Biochemist: The target is a bacterial uracil-DNA glycosylase, possibly just one domain of it: MAMLINLTAVKYCAFCKYWWDPACQYIKPNINTQWYIEPSGRCRCIKRGTDTLANQTCQNYICKIEL

The binder is a nanobody, numbered sequentially along its chain, and starts as: QVQLVESGGGLVQAGGSLRLSCAASGFTDSRLYAHWYRQAPGKEREWVAAIDLKDGDTHYADSVKGRFTISRDNAKNTVYLQMNSLKPEDTAVYYCNVNAFSARYGGDNYWGQGTQVTVSA

The predicted pose of the binder on its target:
Amino acid sequence: MAMLINLTAVKYCAFCKYWWDPACQYIKPNINTQWYIEPSGRCRCIKRGTDTLANQTCQNYICKIEL
Amino acid sequence: QVQLVESGGGLVQAGGSLRLSCAASGFTDSRLYAHWYRQAPGKEREWVAAIDLKDGDTHYADSVKGRFTISRDNAKNTVYLQMNSLKPEDTAVYYCNVNAFSARYGGDNYWGQGTQVTVSA
Repeated sequence: MAMLINLTAVKYCAFCKYWWDPACQYIKPNINTQWYIEPSGRCRCIKRGTDTLANQTCQNYICKIEL
Repeated sequence: QVQLVESGGGLVQAGGSLRLSCAASGFTDSRLYAHWYRQAPGKEREWVAAIDLKDGDTHYADSVKGRFTISRDNAKNTVYLQMNSLKPEDTAVYYCNVNAFSARYGGDNYWGQGTQVTVSA
């Protein structure tokens, strides 16, 4: 995983419940709200109906991680 | 400790129905996403259905839409897969999978042992 992110500061697709990464290959927990992402990860967003990068944003964002 | 226990598999004639259950225990303060996967002999494991256990939002693979329904009973900590209009090509070992995500406890991925579903012509 390439980049450490505070998940409360972003609305990245990689943390979105609608971004189809069921194997969680593009995110990894670190400490608390600090998580690693692989920004080059690409998965289908089931709300858009198209693929997006892990670090793109979306107006339908709902964080899949319980804070 | 998290445990997933599947049940409900068996032999059924084409056109019939089965309901699979996945009893889940040991989860704390995590956002839970349940899935059913299946694996036929000689094939890769394929995703079948998903449910967000907090809000009940569901998603299905195209091959099962209209025939299979994923659901939950949070009081029993159980996820179900209702399989109707079964076809021989639905024959597979069906696996329950849970992703658990918590900023406090991290992320984890859990699998059941699988339950065999066999659909005869």

Where does it sit?

Structural biologist: On a surface made mostly of loops. Aspartates in the binder's CDR2 surround target K17, its H35, W47 and A50 pack against target W20, and CDR3 pairs with the backbone of target E66, near the strand residues I27, P29 and W35. All structures here, and all verdicts on whether binding changes, are computed rather than measured.

Biochemist: Take D57→E + F101→P. In CDR2, D57 forms a salt bridge with target K17. In CDR3, F101 packs on target C24, K64 and I65 and makes a backbone hydrogen bond with E66. Beneficial, detrimental or neutral?

Structural biologist: Strongly detrimental in the prediction, with no reliable pose. Proline lacks both the aromatic ring and a backbone NH, which could undo the pairing with E66, but the mutations can't be separated.

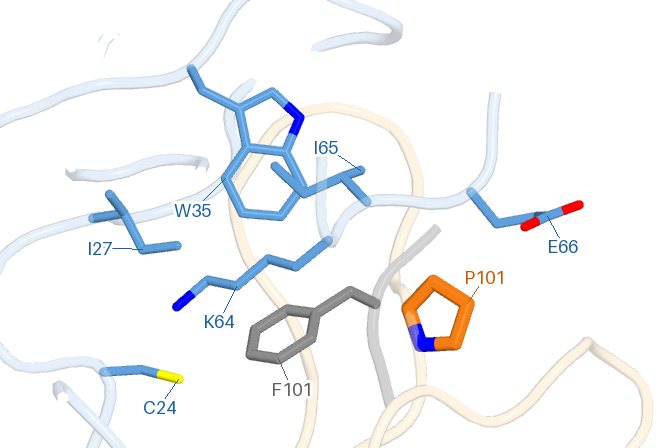
F101→P overlaid on the earlier pose near target C24, K64, I65 and E66, with the old side chain gray, the new one orange and target residues blue. These views use one predicted model apiece and draw its polar contacts as dashes; a bond that most other predictions lack is treated as absent in the text.

Biochemist: The starting design stays as the template, our best so far. Does binding rise with F101→Y + G107→L? F101 sits as before, and G107 in CDR3 only grazes target P29 and W35.

Structural biologist: Yes, predicted binding rises greatly, and this mutant becomes the template. Y101 keeps the old contacts and adds a hydrogen bond to the target's P22 backbone, while L107 packs on target C24, P29 and W35. Binder Y33 loses its hydrogen bond to the target's K64 backbone. Covering a hydrophobic patch plausibly helps, though either mutation could contribute.

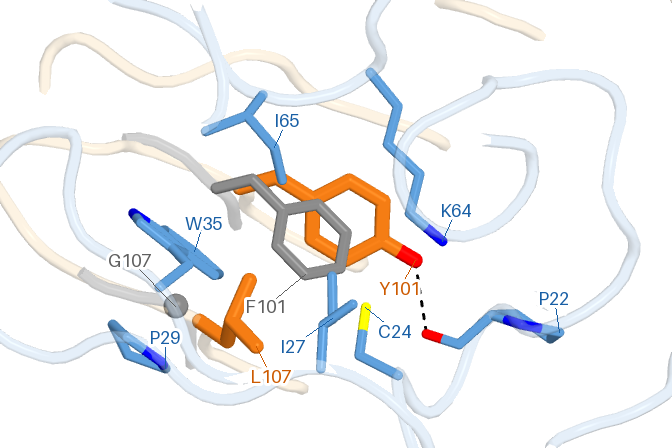
F101→Y + G107→L beside target P22, C24, P29 and W35.

Biochemist: With leucine on target C24, P29 and W35, would L107→I bind any differently?

Structural biologist: Yes, more strongly in the model, so it is carried forward. Isoleucine keeps those contacts and also reaches target I27, although Y101 loses its bond to target P22. Branching nearer the backbone seems to fit this patch better.

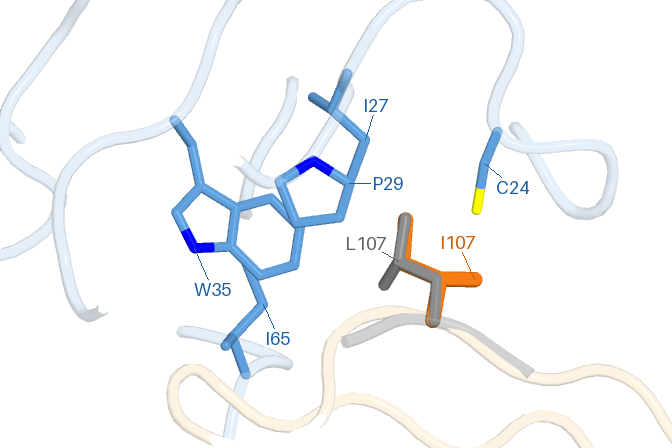
L107→I among target C24, I27, P29 and W35.

Biochemist: S102 in CDR3 brushes target W35, I65 and E66. True or false: with S102→L, the binder no longer binds as well as the template.

Structural biologist: True, it is predicted to bind less well. Leucine packs on target E66, but binder K54 loses its salt bridge there, and R31 trades its packing on target K64 and E66 for a backbone hydrogen bond to E66. The extra bulk probably disturbs its neighbours.

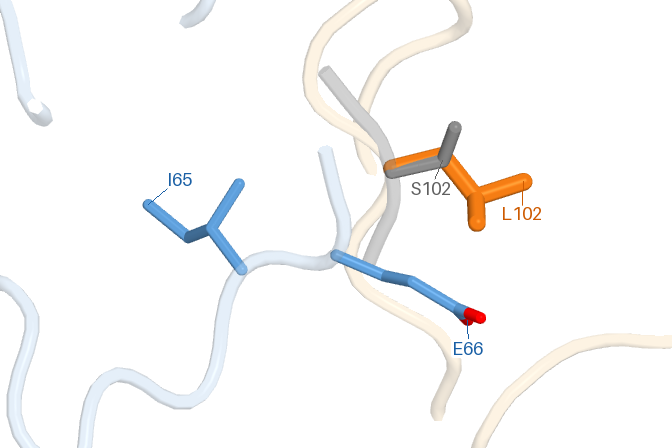
S102→L next to target I65 and E66.

Biochemist: How would you label G106→F + I107→L? G106 in CDR3 skims target P29 and W35, and I107 covers those plus C24 and I27.

Structural biologist: Detrimental, by a large computed margin. F106 takes over the patch and touches target K28, leaving L107 on target A23. The salt bridge from binder K54 to target E66 also goes. The loop appears to shift, though the ring's share of the cost isn't isolated.

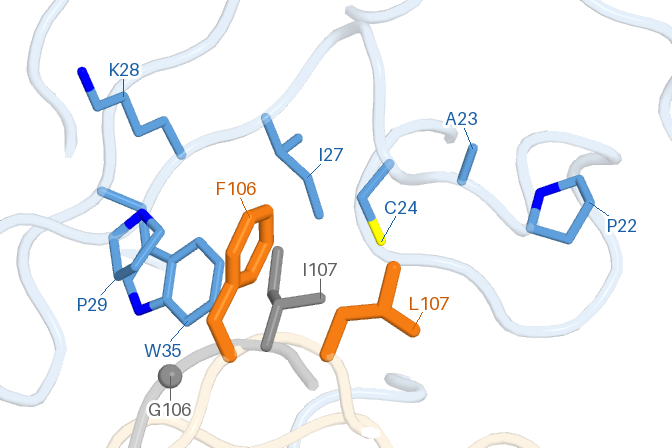
G106→F + I107→L with target A23, C24, I27, P29 and W35.

Biochemist: R31 in CDR1 packs on target K64 and E66, close to the like charge of K17. Y101 lies on target C24, K64 and I65. Does R31→I + Y101→F raise binding?

Structural biologist: No, predicted binding falls. I31 makes no lasting contact, while F101 keeps its packing and adds target I27. Binder H35 also comes off target W20. Losing arginine's long reach may outweigh relief from repulsion, but this pair alone can't show that.

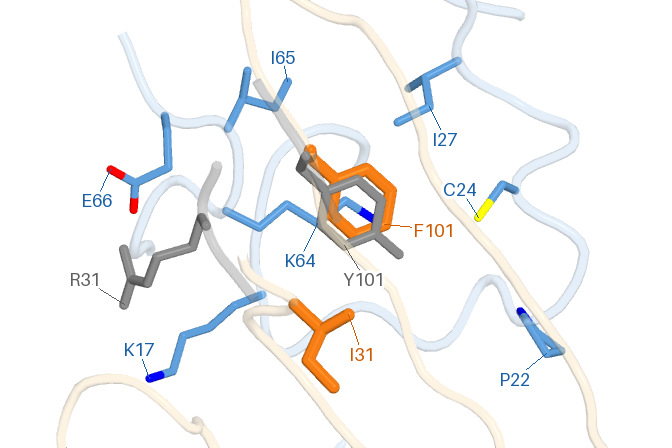
R31→I + Y101→F near target K17, C24, I27, K64 and E66.

Biochemist: D52 in CDR2 makes a salt bridge with target K17. Would D52→H change binding?

Structural biologist: Yes, it is expected to be far weaker, and no dependable pose emerges. Histidine is bulkier and lacks the negative charge, so the lysine probably needs a compact acidic partner here.

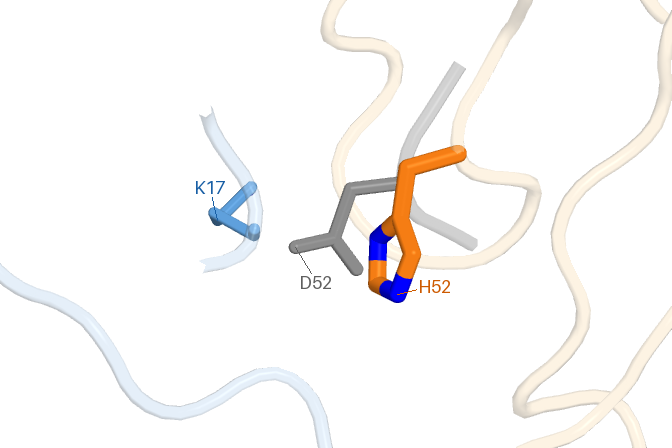
D52→H beside target K17.

Biochemist: N109 in CDR3 has no stable contact with the target. True or false: N109→R leaves the binder worse off than the template.

Structural biologist: False, predicted binding improves, and this is the new template. Arginine packs on target A23 and hydrogen-bonds to its backbone, and binder N99 gains a bond to the target's P22 backbone. A longer hydrogen-bond donor apparently bridges a gap that asparagine cannot.

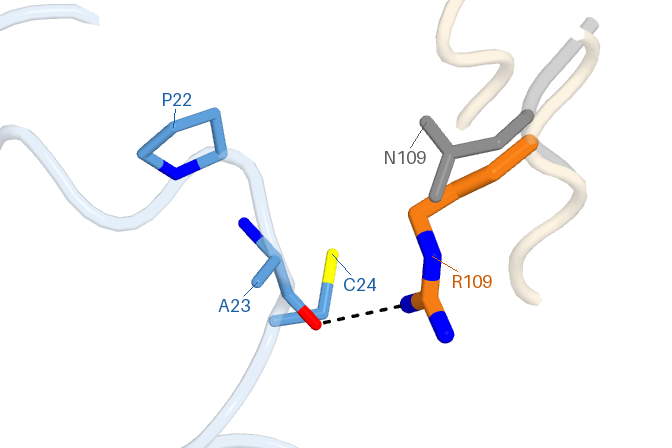
N109→R near target P22, A23 and C24.

Biochemist: In this template, D57 pairs with target K17 and hydrogen-bonds to Y18. Which label fits D57→P?

Structural biologist: Detrimental, as modelled. Proline hardly reaches K17, and binder K54 loses its salt bridge to target E66. Removing the carboxylate is the likely cost, perhaps along with a changed CDR2 shape.

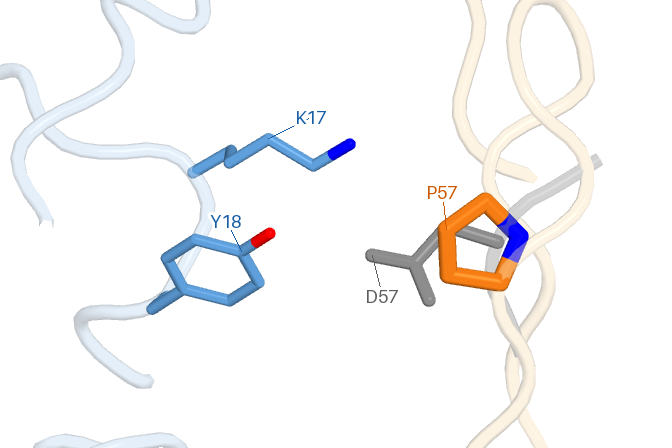
D57→P beside target K17 and Y18.

Biochemist: Y33 in CDR1 rests against target K17 and K64, and S102 lightly touches target W35, I65 and E66. Does binding rise after Y33→E + S102→P?

Structural biologist: No, it falls sharply in the prediction. Despite the nearby lysines, E33 finds no steady partner, and P102 only grazes E66. Binder K54 lets go of target E66, and I107 of target P29. The lost ring, the stiffened CDR3 or both could be responsible.

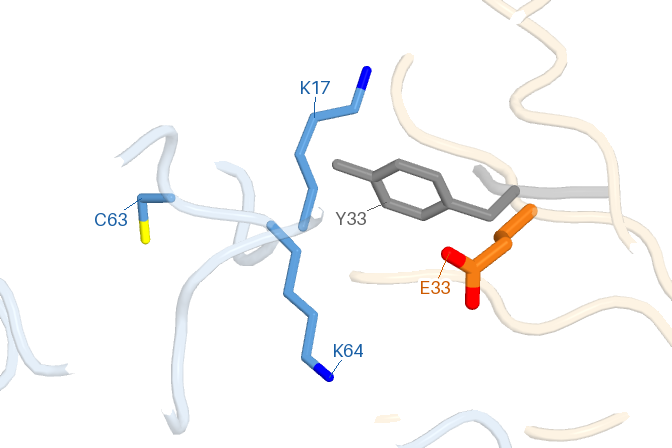
Y33→E near target K17, C63 and K64.

Biochemist: Would S102→A alone, at that lightly touching serine, make any difference?

Structural biologist: No, essentially none is predicted, so the template keeps serine. Alanine brushes the same target residues. The hydroxyl looks dispensable, and the contrast with leucine suggests that small size is what matters.

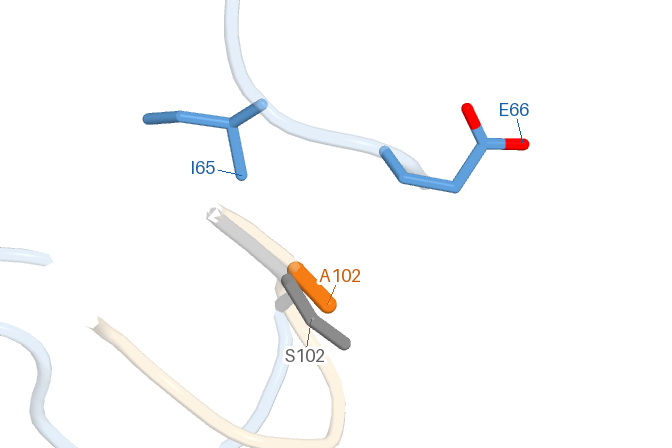
S102→A next to target I65 and E66.

Biochemist: D29 in CDR1 makes no steady contact, while I107 sits on target C24, I27, P29 and W35. True or false: D29→Y + I107→L binds less well than the template.

Structural biologist: True, according to the model. Y29 stays unengaged, and L107 misses target I27. Binder S30 gains a hydrogen bond to target E66, but K54 loses its salt bridge and R31 leaves target K64. This fits the earlier preference for isoleucine, without ruling out a cost from Y29.

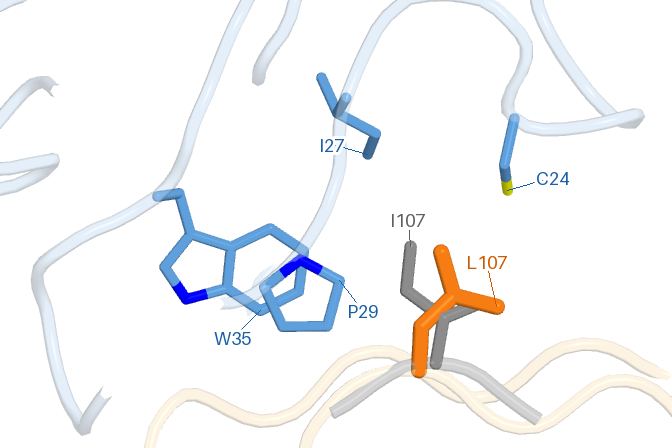
I107→L among target C24, I27, P29 and W35.

Biochemist: R104 in CDR3 has no persistent target contact. Is R104→G beneficial, detrimental or neutral?

Structural biologist: Neutral in the prediction, and the template is unchanged. Glycine makes no contact either, so this side chain probably contributes little.

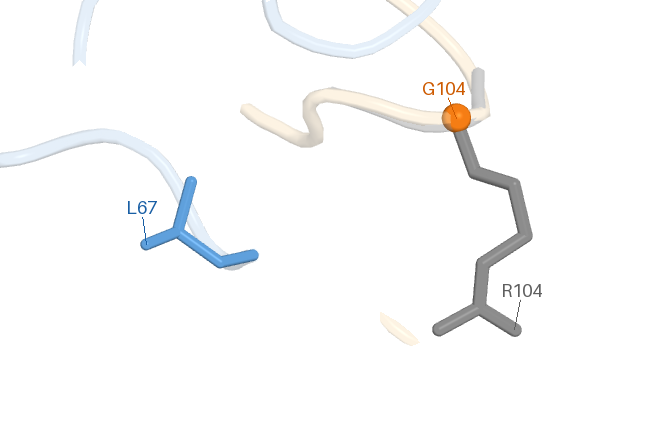
R104→G near target L67.

Biochemist: Y33 packs on target K17 and K64, and D55 in CDR2 forms a salt bridge with K17. Does Y33→K + D55→R increase binding?

Structural biologist: No, computed binding drops steeply, and the binder can't be placed with confidence. Both mutations put positive charge near the target's lysines, so repulsion is plausible, though their separate effects are unknown.

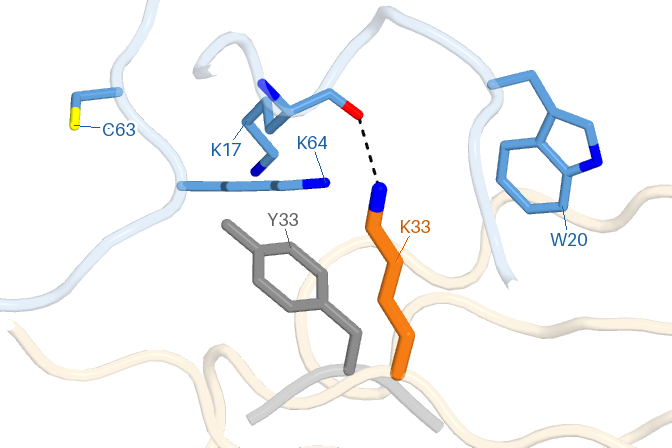
Y33→K near target K17, W20 and K64.

Biochemist: Y101 packs on target C24, K64 and I65, with its backbone bonded to E66. Would Y101→N bind differently?

Structural biologist: Yes, much more weakly, the model says. Asparagine keeps I65 and the E66 bond, and adds a hydrogen bond to the K64 backbone. But packing on C24 and K64 disappears, and binder I107 slips off target P29. A small polar group apparently can't replace the ring's surface.

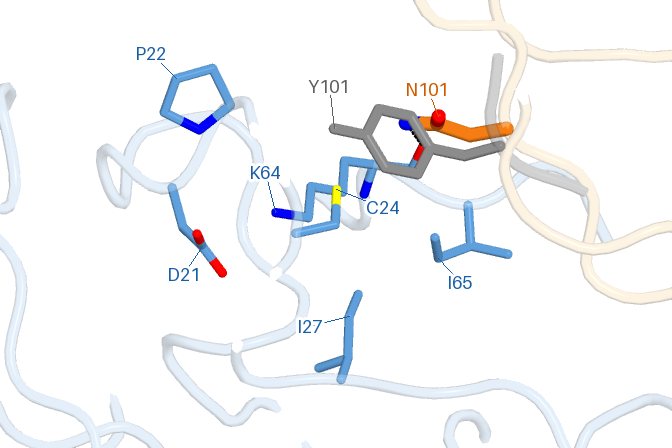
Y101→N among target C24, I27, K64 and I65.

Biochemist: I107 still covers target C24, I27, P29 and W35. True or false: with I107→Y, binding falls short of the template's.

Structural biologist: True, predicted binding is weaker. Tyrosine hydrogen-bonds to the C24 backbone but misses I27. Binder Y101 regains its bond to target P22, while N99 and R109 lose theirs to target P22 and A23. The larger ring probably fits less neatly than isoleucine.

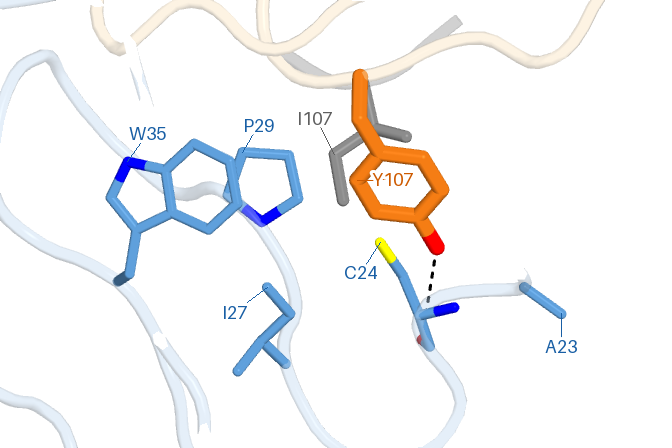
I107→Y with target A23, C24, I27, P29 and W35.

Biochemist: And the label for Y101→F alone, where tyrosine lies on target C24, K64 and I65?

Structural biologist: Neutral, as computed, so tyrosine stays. Phenylalanine keeps those contacts and the E66 backbone bond and adds target I27, while binder R109 loses its hydrogen bond to target A23. The ring seems to matter more than the hydroxyl. That points to G107→L as the main gain in F101→Y + G107→L, and R31→I as the cost in R31→I + Y101→F, though the templates differ.

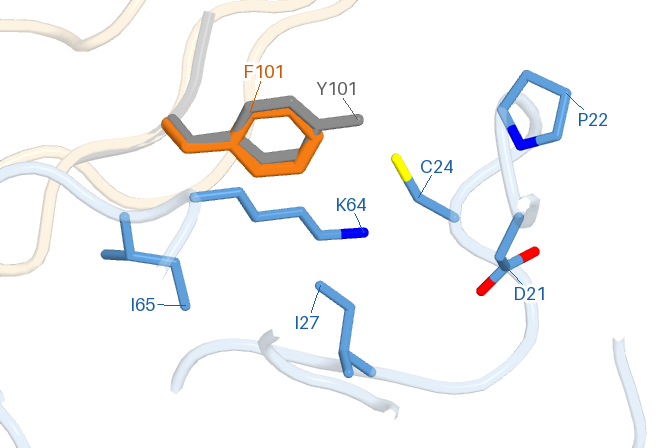
Y101→F among target C24, I27, K64 and I65.

Biochemist: Which design comes out best overall?

Structural biologist: The one carrying F101→Y + G107→I + N109→R. Its modelled interface is confident, and it is predicted to bind far better than the start. Its sequence is: QVQLVESGGGLVQAGGSLRLSCAASGFTDSRLYAHWYRQAPGKEREWVAAIDLKDGDTHYADSVKGRFTISRDNAKNTVYLQMNSLKPEDTAVYYCNVNAYSARYGIDRYWGQGTQVTVSA

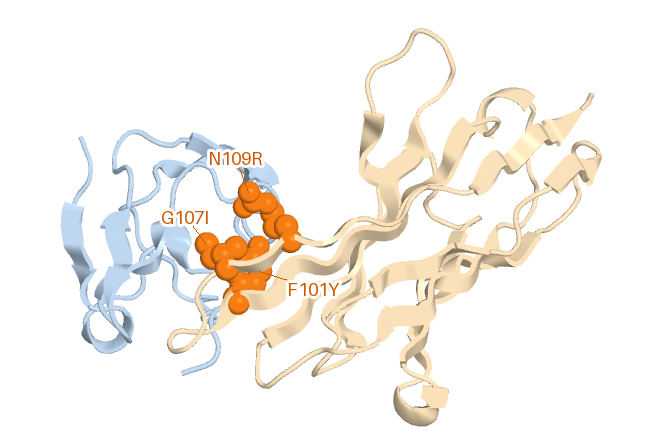
The final complex, with the target pale blue, the binder pale orange and the side chains that differ from the start as orange spheres.

Biochemist: So what does this target want from a binder?

Structural biologist: The predictions favor acidic residues around target K17, clearly at binder positions 52 and 57 and probably at 55. In CDR3 they favor an aromatic ring at 101, a small residue at 102, isoleucine at 107 on the patch of target C24, I27, P29 and W35, and arginine at 109 reaching the target's A23 backbone. Position 104 tolerates losing its side chain.

The best model also keeps binder R31 and Y33 against target K64, K54 paired with target E66, and the untested H35, W47 and A50 on target W20. The predictions argue against bulk at 102 or tyrosine at 107, and, less certainly, against a ring at 106, added positive charge near target K17, or proline where CDR3 pairs with the target's backbone.